# Mutations at a nanobody interface with a DUF1553 domain

The target, a DUF1553 domain-containing protein from an Acidobacteriota bacterium: MQALNLLNDPVFFEAAQGLAMRILSEKKGGTADRIRYGFELCTSRPPDSDEIQRLTLYFNRQRDSLKSEPNAVPAMFPNRIDGTDPVDAAAWTGVSSVLLNLDEFITRE

The starting binder, a nanobody (VHH): QVQLQESGGGLVQAGGSLRLSCAASEHISSIDNSGWFRQAPGKEREFVAAINWKADLTYYADSVKGRFTISRDNAKRTQYLQMSSLKPEDTAVYYCAAKGPGGKTSASERYSYWGQGTQVTVSS

Modelled complex:
């Protein structure tokens, strides 16, 4: 995991990790409930069904990728949350990075 | 040096279709979000469509919903706007735009890259 964080904006990456931590600790329930929670935090509106579906697909792809690259898991999410699979926590960092970018994209010209 | 290059604009009759393309230069290392904006004479530039390249989330202005489709191809570093059921009101210069990561946490979070624009003219 050599220069990944150096190639990306490390402040943005840390914000994505922080949002993932907040979602995981503050919202219990399934993936859709957590997506709804994180999406509303970032955009101030609920997601529609297509948004939930696409973010769920992305979450699952991130989980699958992280299962095949176990050294990437602690790089994506170094903290430990009791009762949460570390692979899932790392995947939520990926989802959170998408959520943090959305609001700017849909309101800009 | 141009970093985003639009193509596919032109003249089309009402009810027709066009496909716009926007290719990103190799000097843009990654694209997380991209979109299309348009500006008609005497009007402010307005949002048309946007896509997030990680989750394929798409967004459309109400005026184009159901008629326009945005998509992307990572291997070609290209986004597309398929425009169908075109109306004279769609006449405008269309601009593509793109940005990488660093959305809300960076001091300047507007689109970093813009194309020069391509004219779309819809005649009756």
């Amino acid at each position: 995991m050599q220069a990944l964080n150096l190639l990306n904006d490390p402040v943005f990456f840390e914000a994505a990790q922080g949002l993932a931590m907040r979602i995981l600790s503050e919202k219990k329930g399934g993936t859709a409930d957590r997506i709804r929670y994180g999406f509303e935090l970032c955009t101030s509106r609920p997601p529609d069904s297509d948004e939930i579906q696409r973010l769920t697909l992305y979450f699952n792809r991130q989980r699958d990728s992280l299962k095949s690259e176990p050294n990437a898991v602690p790089a994506m999410f170094p903290n430990r949350i009791d009762g949460t699979d570390p692979v899932d926590a790392a995947a939520w960092t990926g989802v959170s990075s998408v959520l943090l970018n959305l609001d700017e994209f849909i309101t800009r010209e | 040096q141009v970093q985003l290059q639009e193509s596919g604009g032109g003249l089309v009759q009402a009810g027709g279709s066009l496909r716009l393309s926007c290719a990103a230069s190799e000097h843009i290392s990654s694209i997380d979000n991209s979109g299309w904006f348009r500006q008609a004479p005497g009007k402010e530039r307005e949002f048309v469509a946007a896509i997030n390249w990680k989750a394929d989330l798409t967004y459309y202005a109400d005026s184009v919903k159901g008629r326009f489709t945005i998509s992307r191809d990572n291997a070609k570093r290209t986004q597309y706007l398929q425009m169908s059921s075109l109306k004279p009101e769609d006449t405008a210069v269309y601009y593509c735009a793109a940005k990488g990561p660093g959305g809300k946490t960076s001091a300047s979070e507007r689109y970093s890259y813009w194309g020069q624009g391509t004219q779309v003219t819809v005649s009756s």

The site is largely helical. At the outset, the nanobody's CDR2 loop lies across target Glu51, Arg54, Leu55, Tyr58, Val98, Leu102 and Ile106, while its CDR3 residue Lys99 hydrogen-bonds to target Asn101. Numbering runs sequentially along each chain and follows no antibody scheme.

All structures here are computed, and every effect on binding is a prediction, not a measurement. Each mutant is built from the working design, the best nanobody so far, and replaces it only by improving on it.

## The three CDR loops

The first mutant combines D32N, N52R and Y111P. Binder Asp32 and Asn52 only graze target Asn101 and Val98, respectively, and Tyr111 makes no lasting contact. Against the working design, this mutant is predicted to lose heavily on affinity. It cannot be placed reliably on the target, so contacts offer no explanation.

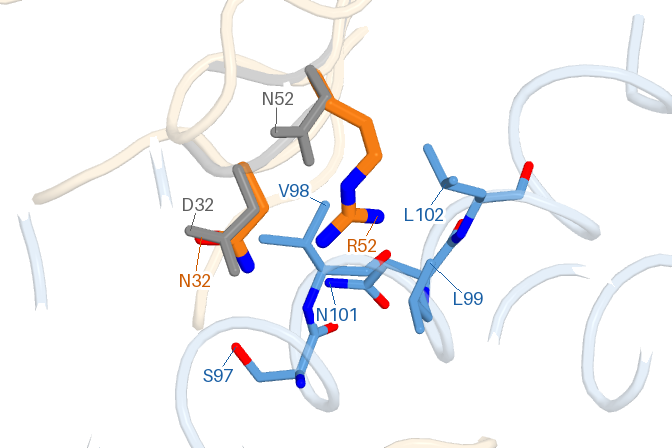
N52R and D32N overlaid on the earlier pose near target Val98, Asn101 and Leu102, with old side chains gray, new ones orange and target residues blue. Each close-up shows one of several predicted models, with close polar atoms joined by dashes; the text goes by what most predictions agree on, which may be fewer bonds.

L57M, P101L and E109Q come next. Binder Leu57 rests against target Glu51, Arg54 and Leu55, while Pro101 and Glu109 have no steady partner. As modeled, the set appears to impair binding. Met57 adds target Leu102, and the new binder leucine reaches target Asn5, Leu6 and Phe12. However, the nanobody moves and its Ala55 leaves target Tyr58, which may outweigh those gains.

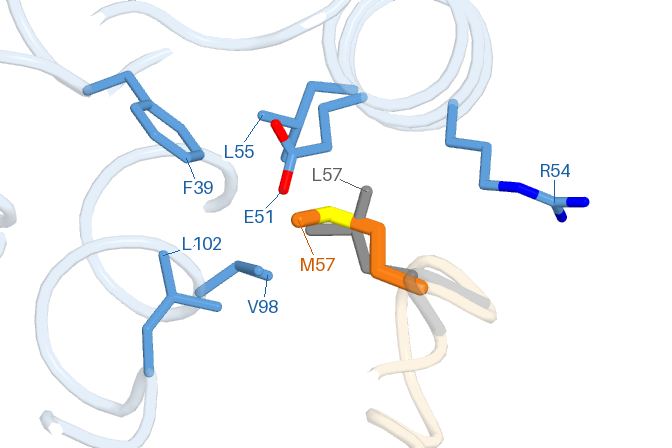
L57M among target Glu51, Arg54, Leu55 and Leu102.

A50G, K104G and T105K alter three residues with little contact: binder Lys104 brushes target Asp103, and the others touch nothing consistently. The predicted direction for binding is downward. In a shifted pose, binder Lys99 gains a salt bridge to target Asp103, but binder Tyr59 loses its hold on target Glu51 and Ile106. Two extra glycines may also loosen the loops.

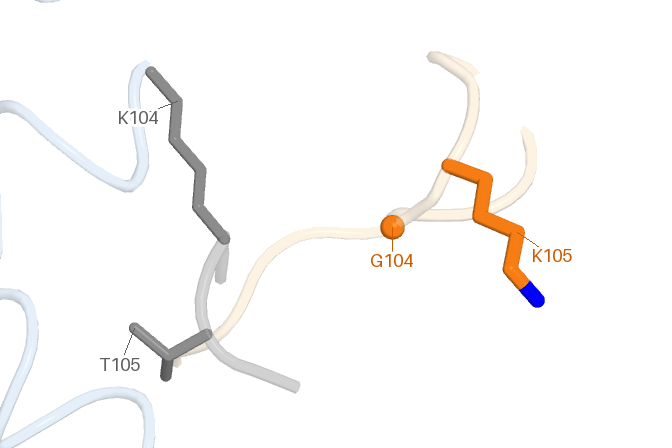
K104G and T105K, with the old binder overlaid on the new pose and no target residue close enough to draw.

## The base and middle of CDR3

A97K replaces an alanine at the base of CDR3 that has no regular contact with the target. Against the working design, the mutant wins on predicted affinity, and A97K is carried forward. Lys97 lies against target Phe105, probably because its long hydrocarbon stem spans a gap that alanine cannot. The pose also adjusts: binder Asn52 and Ala55 settle onto target Val98, and binder Asp56 gains a backbone hydrogen bond to target Arg54. Binder Lys54 gives up its contact with that valine, and Tyr59 its hydrogen bond to target Glu51.

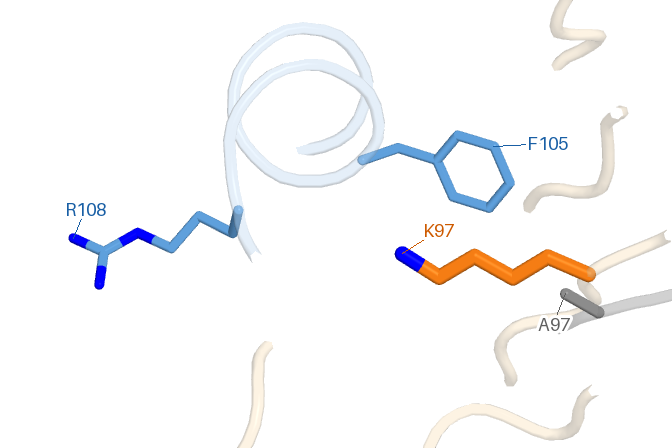
A97K beside target Phe105 and Arg108.

K104R changes a lysine that now leans on target Glu104 and Arg108. In the model, it appears to leave binding essentially unaffected. The arginine forms hydrogen bonds to target Glu104 and Thr107, but exchanging bonds to water for bonds to protein may yield little.

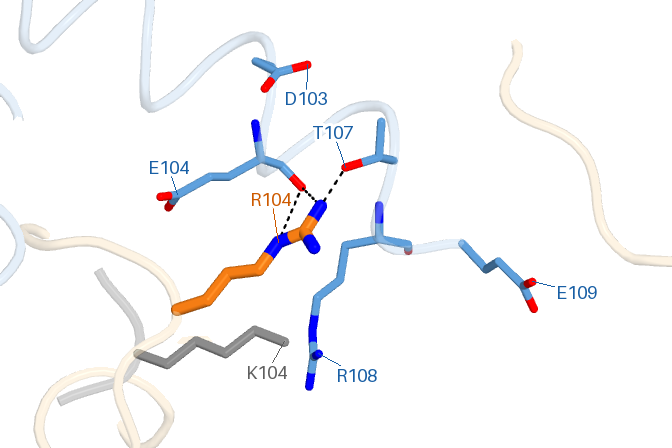
K104R near target Glu104, Thr107 and Arg108.

## CDR2 and the flanking loops

N52E, L57N and S106N are introduced together. Binder Asn52 contacts target Val98, Leu57 contacts target Glu51 and Leu55, and Ser106 has no stable partner. Predicted binding falls steeply. The nanobody adopts a different pose, in which none of the new residues holds the target. A charge facing valine and an amide facing leucine are both plausible liabilities.

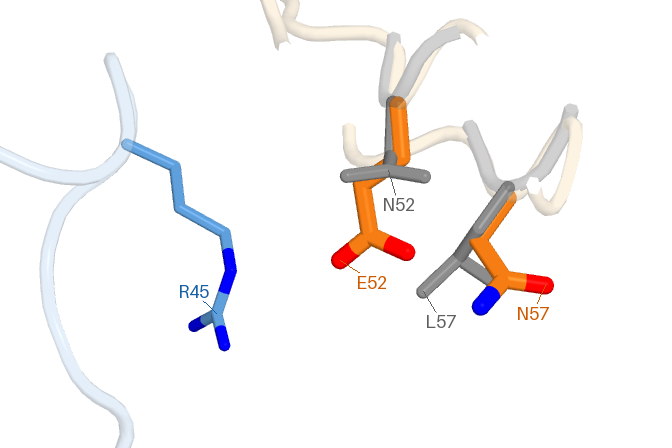
L57N and N52E near target Arg45, with the old binder overlaid on the new pose.

The next mutant carries G35P, D56L and S106A. Binder Gly35 skims target Phe105, Asp56 makes its backbone bond to target Arg54, and Ser106 is unengaged. The mutant is expected to lose by a wide margin on affinity. Pro35 does meet target Phe105, but the nanobody slides, the Arg54 bond disappears, and binder Asn52 and Ala55 leave target Val98 and Tyr58, respectively. Proline may strain a backbone that suited glycine, although its effect is not isolated.

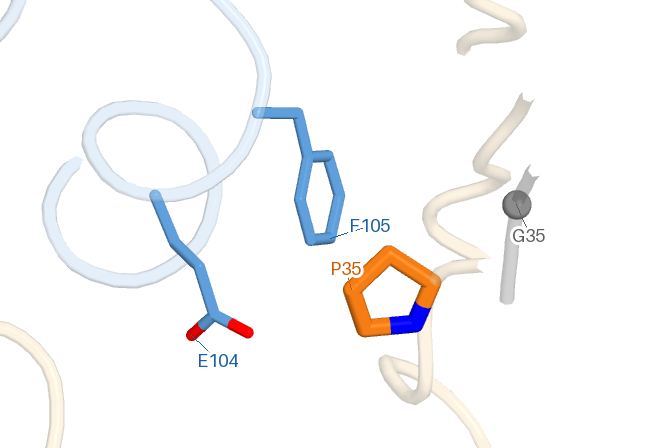
G35P beside target Glu104 and Phe105.

## The middle of CDR3 and the CDR2 contact patch

G103R replaces a glycine whose backbone hydrogen-bonds to target Asp9. The modeled mutation appears to have no appreciable effect on binding. The arginine only brushes target Asn8 and the bond is lost, but binder Lys99 gains a salt bridge to target Glu104, which may compensate.

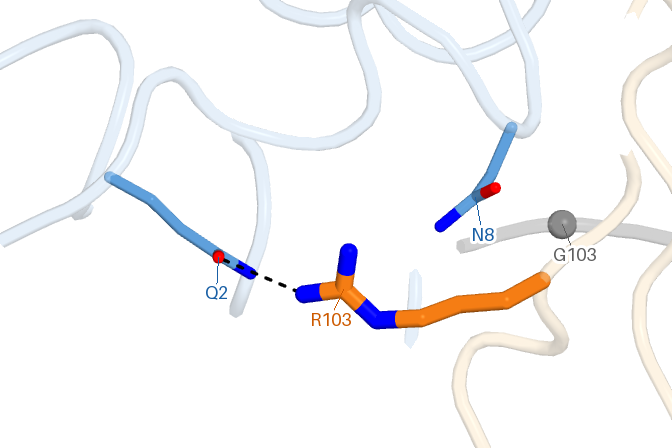
G103R near target Gln2 and Asn8, with the old binder overlaid on the new pose.

K104Y again changes the lysine lying against target Glu104 and Arg108. The computed direction for binding is downward. The tyrosine abandons both partners and makes only marginal contact with target Asn101. A rigid ring may fit this charged edge less well than a flexible polar chain.

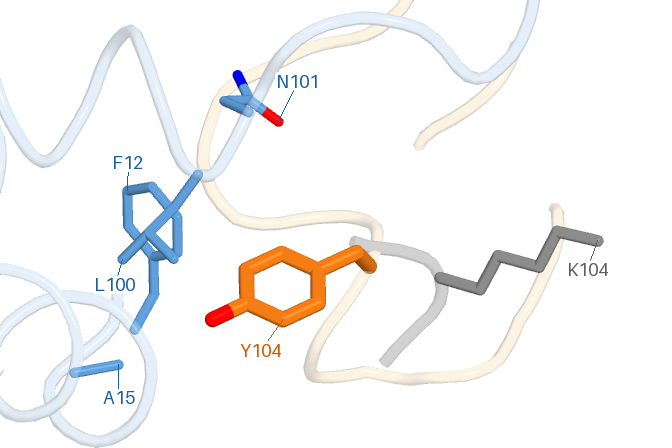
K104Y near target Phe12 and Asn101, with the old binder overlaid on the new pose.

L57F enlarges the leucine that contacts target Glu51 and Leu55. Against the working design, the mutant roughly ties on predicted affinity. The ring additionally reaches target Phe39, Val98 and Leu102, and binder Asp56 forms a salt bridge with target Arg54. Meanwhile, binder Lys54 and Lys99 lose contact with target Tyr58 and Phe105, respectively, so gains and losses may cancel.

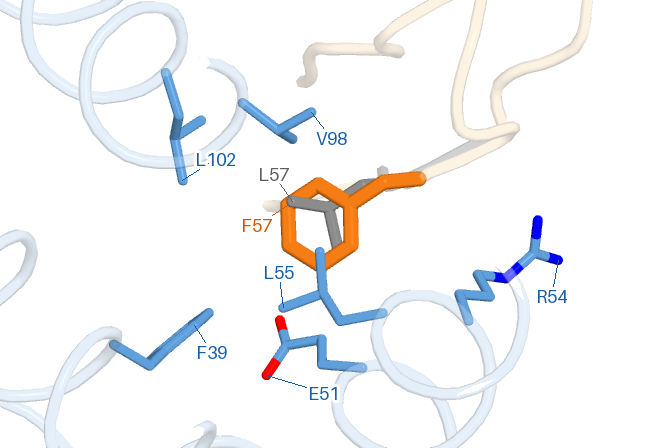
L57F among target Phe39, Leu55, Val98 and Leu102.

L57I, Y59Q and K97G affect both CDR2 and CDR3. Binder Leu57 touches target Glu51 and Leu55, Tyr59 spans target Phe39, Thr43, Arg45, Leu102 and Ile106, and Lys97 meets target Phe105. The modeled combination appears to impair binding severely. Ile57 keeps its partners and Gln59 hydrogen-bonds to target Asp103 and Glu104, but most of the tyrosine's packing is gone. As the pose changes, binder positions 33, 50, 97 and 99 all release target Phe105. The new polar bonds probably cannot replace that nonpolar contact.

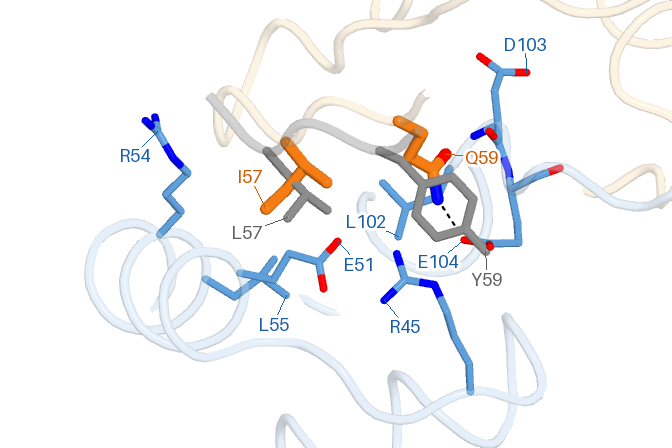
Y59Q and L57I near target Glu51, Leu55, Leu102, Asp103 and Glu104.

K104N shortens and neutralizes the lysine beside target Glu104 and Arg108. Predicted binding stays about level. Asparagine retains both partners and hydrogen-bonds to target Glu104, suggesting that a positive charge is not required here.

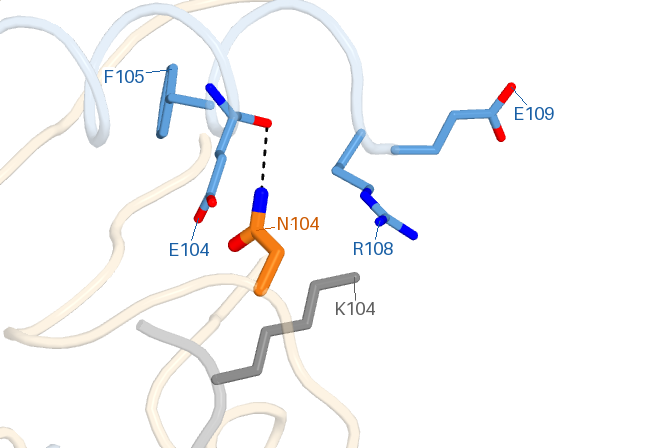
K104N beside target Glu104 and Arg108.

## The target surface around Val98, Phe105 and Asp9

N52R, K97A and T105N form the next mutant. Binder Asn52 rests on target Val98, Lys97 rests on target Phe105, and Thr105 lightly touches target Asp9. The mutant is predicted to lose badly on affinity, and no dependable pose emerges. Reversing A97K plausibly contributes, as may a bulky charge at position 52, which the first mutant also carries.

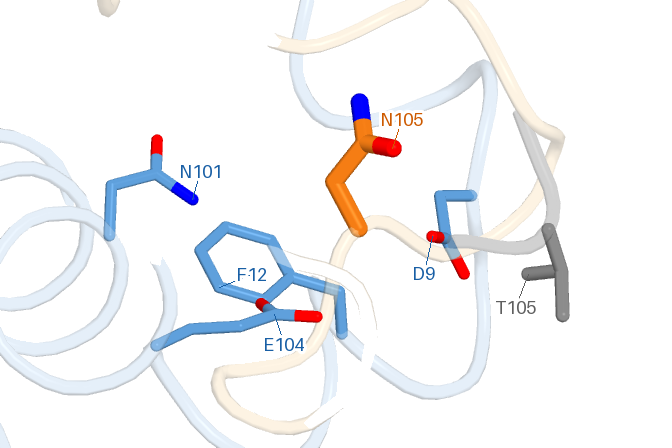
T105N overlaid on the earlier pose near target Asp9, Phe12, Asn101 and Glu104.

N33L, N52S and D56N replace binder residues that engage target Phe105, Val98 and Arg54, respectively. In the model, they appear to weaken binding greatly. The placement of the nanobody is again uncertain, so contacts cannot show which mutation is responsible.

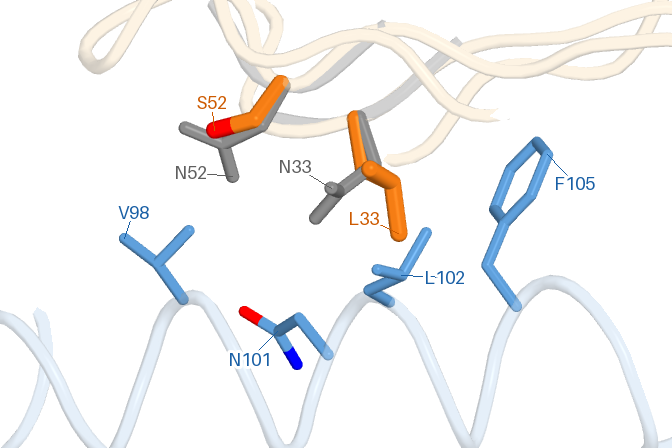
N33L and N52S overlaid on the earlier pose near target Val98, Asn101 and Phe105.

A55I, G103E and K104W all add bulk. Binder Ala55 sits against target Tyr58 and Val98, Gly103 bonds to target Asp9, and Lys104 touches target Glu104 and Arg108. The predicted direction for binding is sharply downward. The tryptophan turns to target Phe12 and Asn101, and the new glutamate lies near target Glu104, a possible source of repulsion. Binder positions 52 and 55 both lose target Val98, and binder Lys54 loses its backbone bond to target Arg61, suggesting that CDR2 is less well seated.

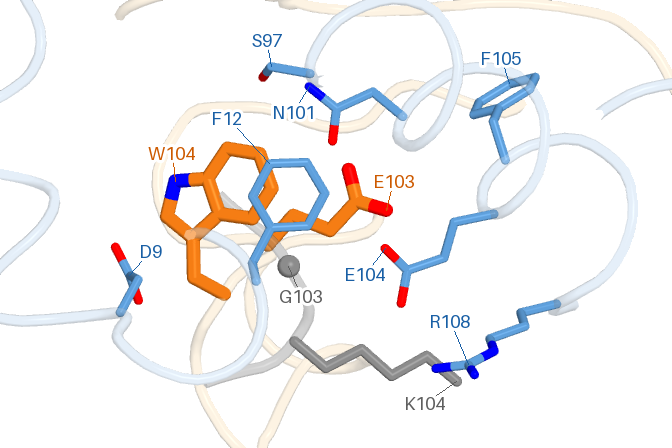
K104W and G103E near target Asp9, Phe12, Asn101 and Glu104.

T105V removes the hydroxyl from a threonine that just reaches target Asp9. Against the working design, it about ties on computed affinity. Valine contacts the aspartate more fully and binder Lys99 pairs with target Glu104, but binder Gly103 loses its bond to the aspartate, in what looks like an even exchange.

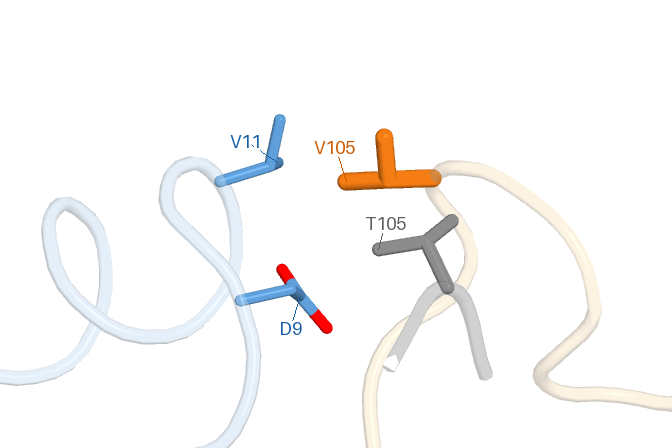
T105V beside target Asp9 and Val11.

## CDR2 and the polar contacts of CDR3

N52I, K54A and K99R are made together. Binder Asn52 contacts target Val98, Lys54 touches target Tyr58 and bonds through its backbone to target Arg61, and Lys99 lies against target Phe105. The modeled set appears to enhance binding, and all three mutations enter the working design.

Ile52 covers target Val98, Asn101 and Leu102, a largely nonpolar patch that should suit it better than the polar or charged residues tried there. Ala54 preserves both of the lysine's contacts, and Arg99 keeps target Phe105 while adding a salt bridge to target Glu104. Elsewhere, binder Phe47 meets target Phe105, Asp56 pairs with target Arg54 and Lys97 bonds to the backbone of target Arg108, although Gly103 loses target Asp9. No single mutation can be given the credit.

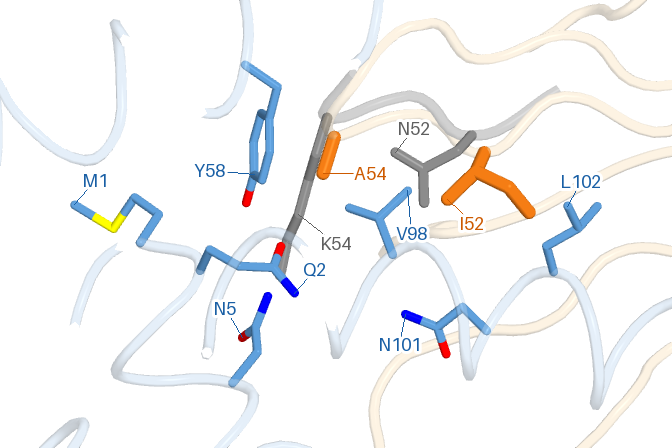
K54A and N52I near target Tyr58, Val98, Asn101 and Leu102.

N33D, K104R and S108R follow. Binder Asn33 contacts target Asn101 and Phe105, Ser108 contacts target Asp9, and Lys104 now has no consistent partner. Predicted binding drops markedly. Asp33 keeps its contacts and adds a hydrogen bond to target Asn101, while the arginine at 108 scarcely reaches target Asp9. The contacts explain little of the drop, though burying a charge beside target Phe105 could be costly.

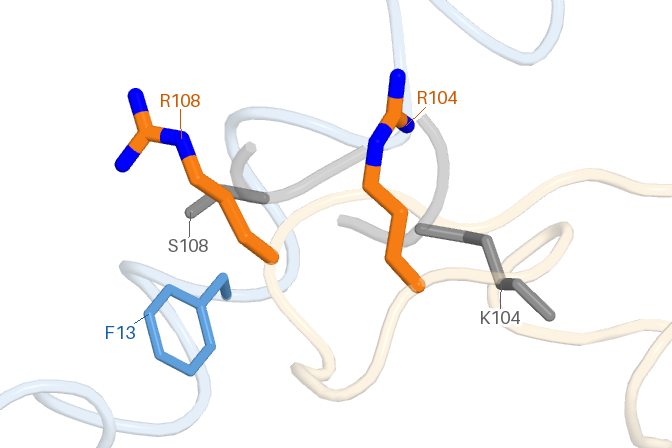
S108R and K104R near target Phe13, with the old binder overlaid on the new pose.

K104R is then made alone, replacing the same unengaged lysine. The mutant roughly ties with the working design on predicted affinity. The arginine grazes target Asp9, and binder Arg110 loses a hydrogen bond to target Asn101. This result points to N33D, S108R or their combination with K104R as the source of the preceding drop.

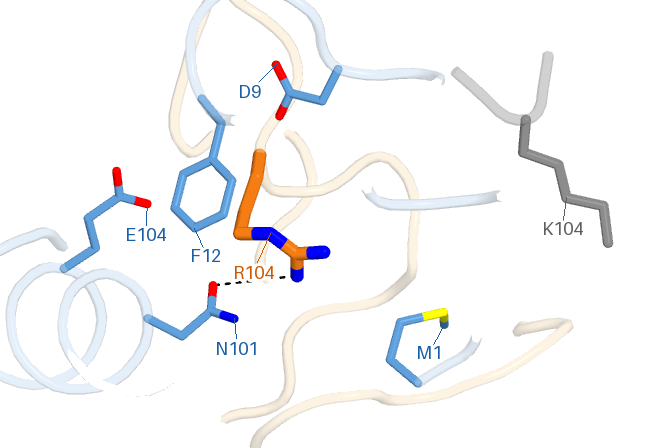
K104R near target Asp9, Phe12, Asn101 and Glu104, with the old binder overlaid on the new pose.

## The interface as a whole

The best design carries N52I, K54A, A97K and K99R. Its interface is modeled with confidence, and it is predicted to bind better than the starting nanobody.

Its sequence: QVQLQESGGGLVQAGGSLRLSCAASEHISSIDNSGWFRQAPGKEREFVAAIIWAADLTYYADSVKGRFTISRDNAKRTQYLQMSSLKPEDTAVYYCKARGPGGKTSASERYSYWGQGTQVTVSS

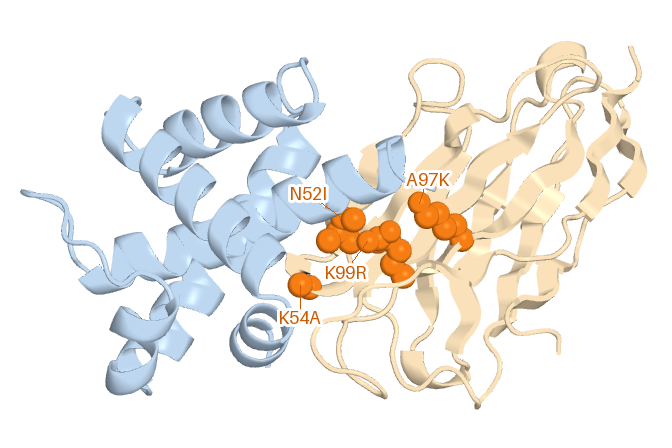
The whole final complex, with the target pale blue, the binder pale orange and side chains that differ from the start as orange spheres.

The predictions favor a binder that surrounds target Phe105. Binder Asn33, Phe37, Phe47, Ala50, Lys97 and Arg99 share this role, and a long side chain at 97 is the only gain traced to a single mutation. The neighboring nonpolar surface, including target Leu55, Val98, Leu102 and Ile106, appears to suit isoleucine at binder position 52, leucine or phenylalanine at 57, and tyrosine at 59. Alanines at 54 and 55 suffice against target Tyr58.

Around this core, the models favor complementary charges. Binder Asp56 pairs with target Arg54, Arg99 with target Glu104, and Arg110 with target Asp9 and Glu104. In the framework, binder Arg45 pairs with target Glu109, and binder Lys65 with target Asp48, despite lying near target Arg45. Binder position 104 tolerates lysine, arginine or asparagine, with little to choose among them.

The predictions disfavor an aromatic ring at binder position 104. With less certainty, because these mutations come in groups, they also disfavor charge at 33 or 52, small polar residues at 52 or 57, glutamine at 59, proline at 35 and arginine at 108. Above all, they favor keeping target Val98 and Phe105 covered, since added contacts elsewhere do not appear to make up for losing that core.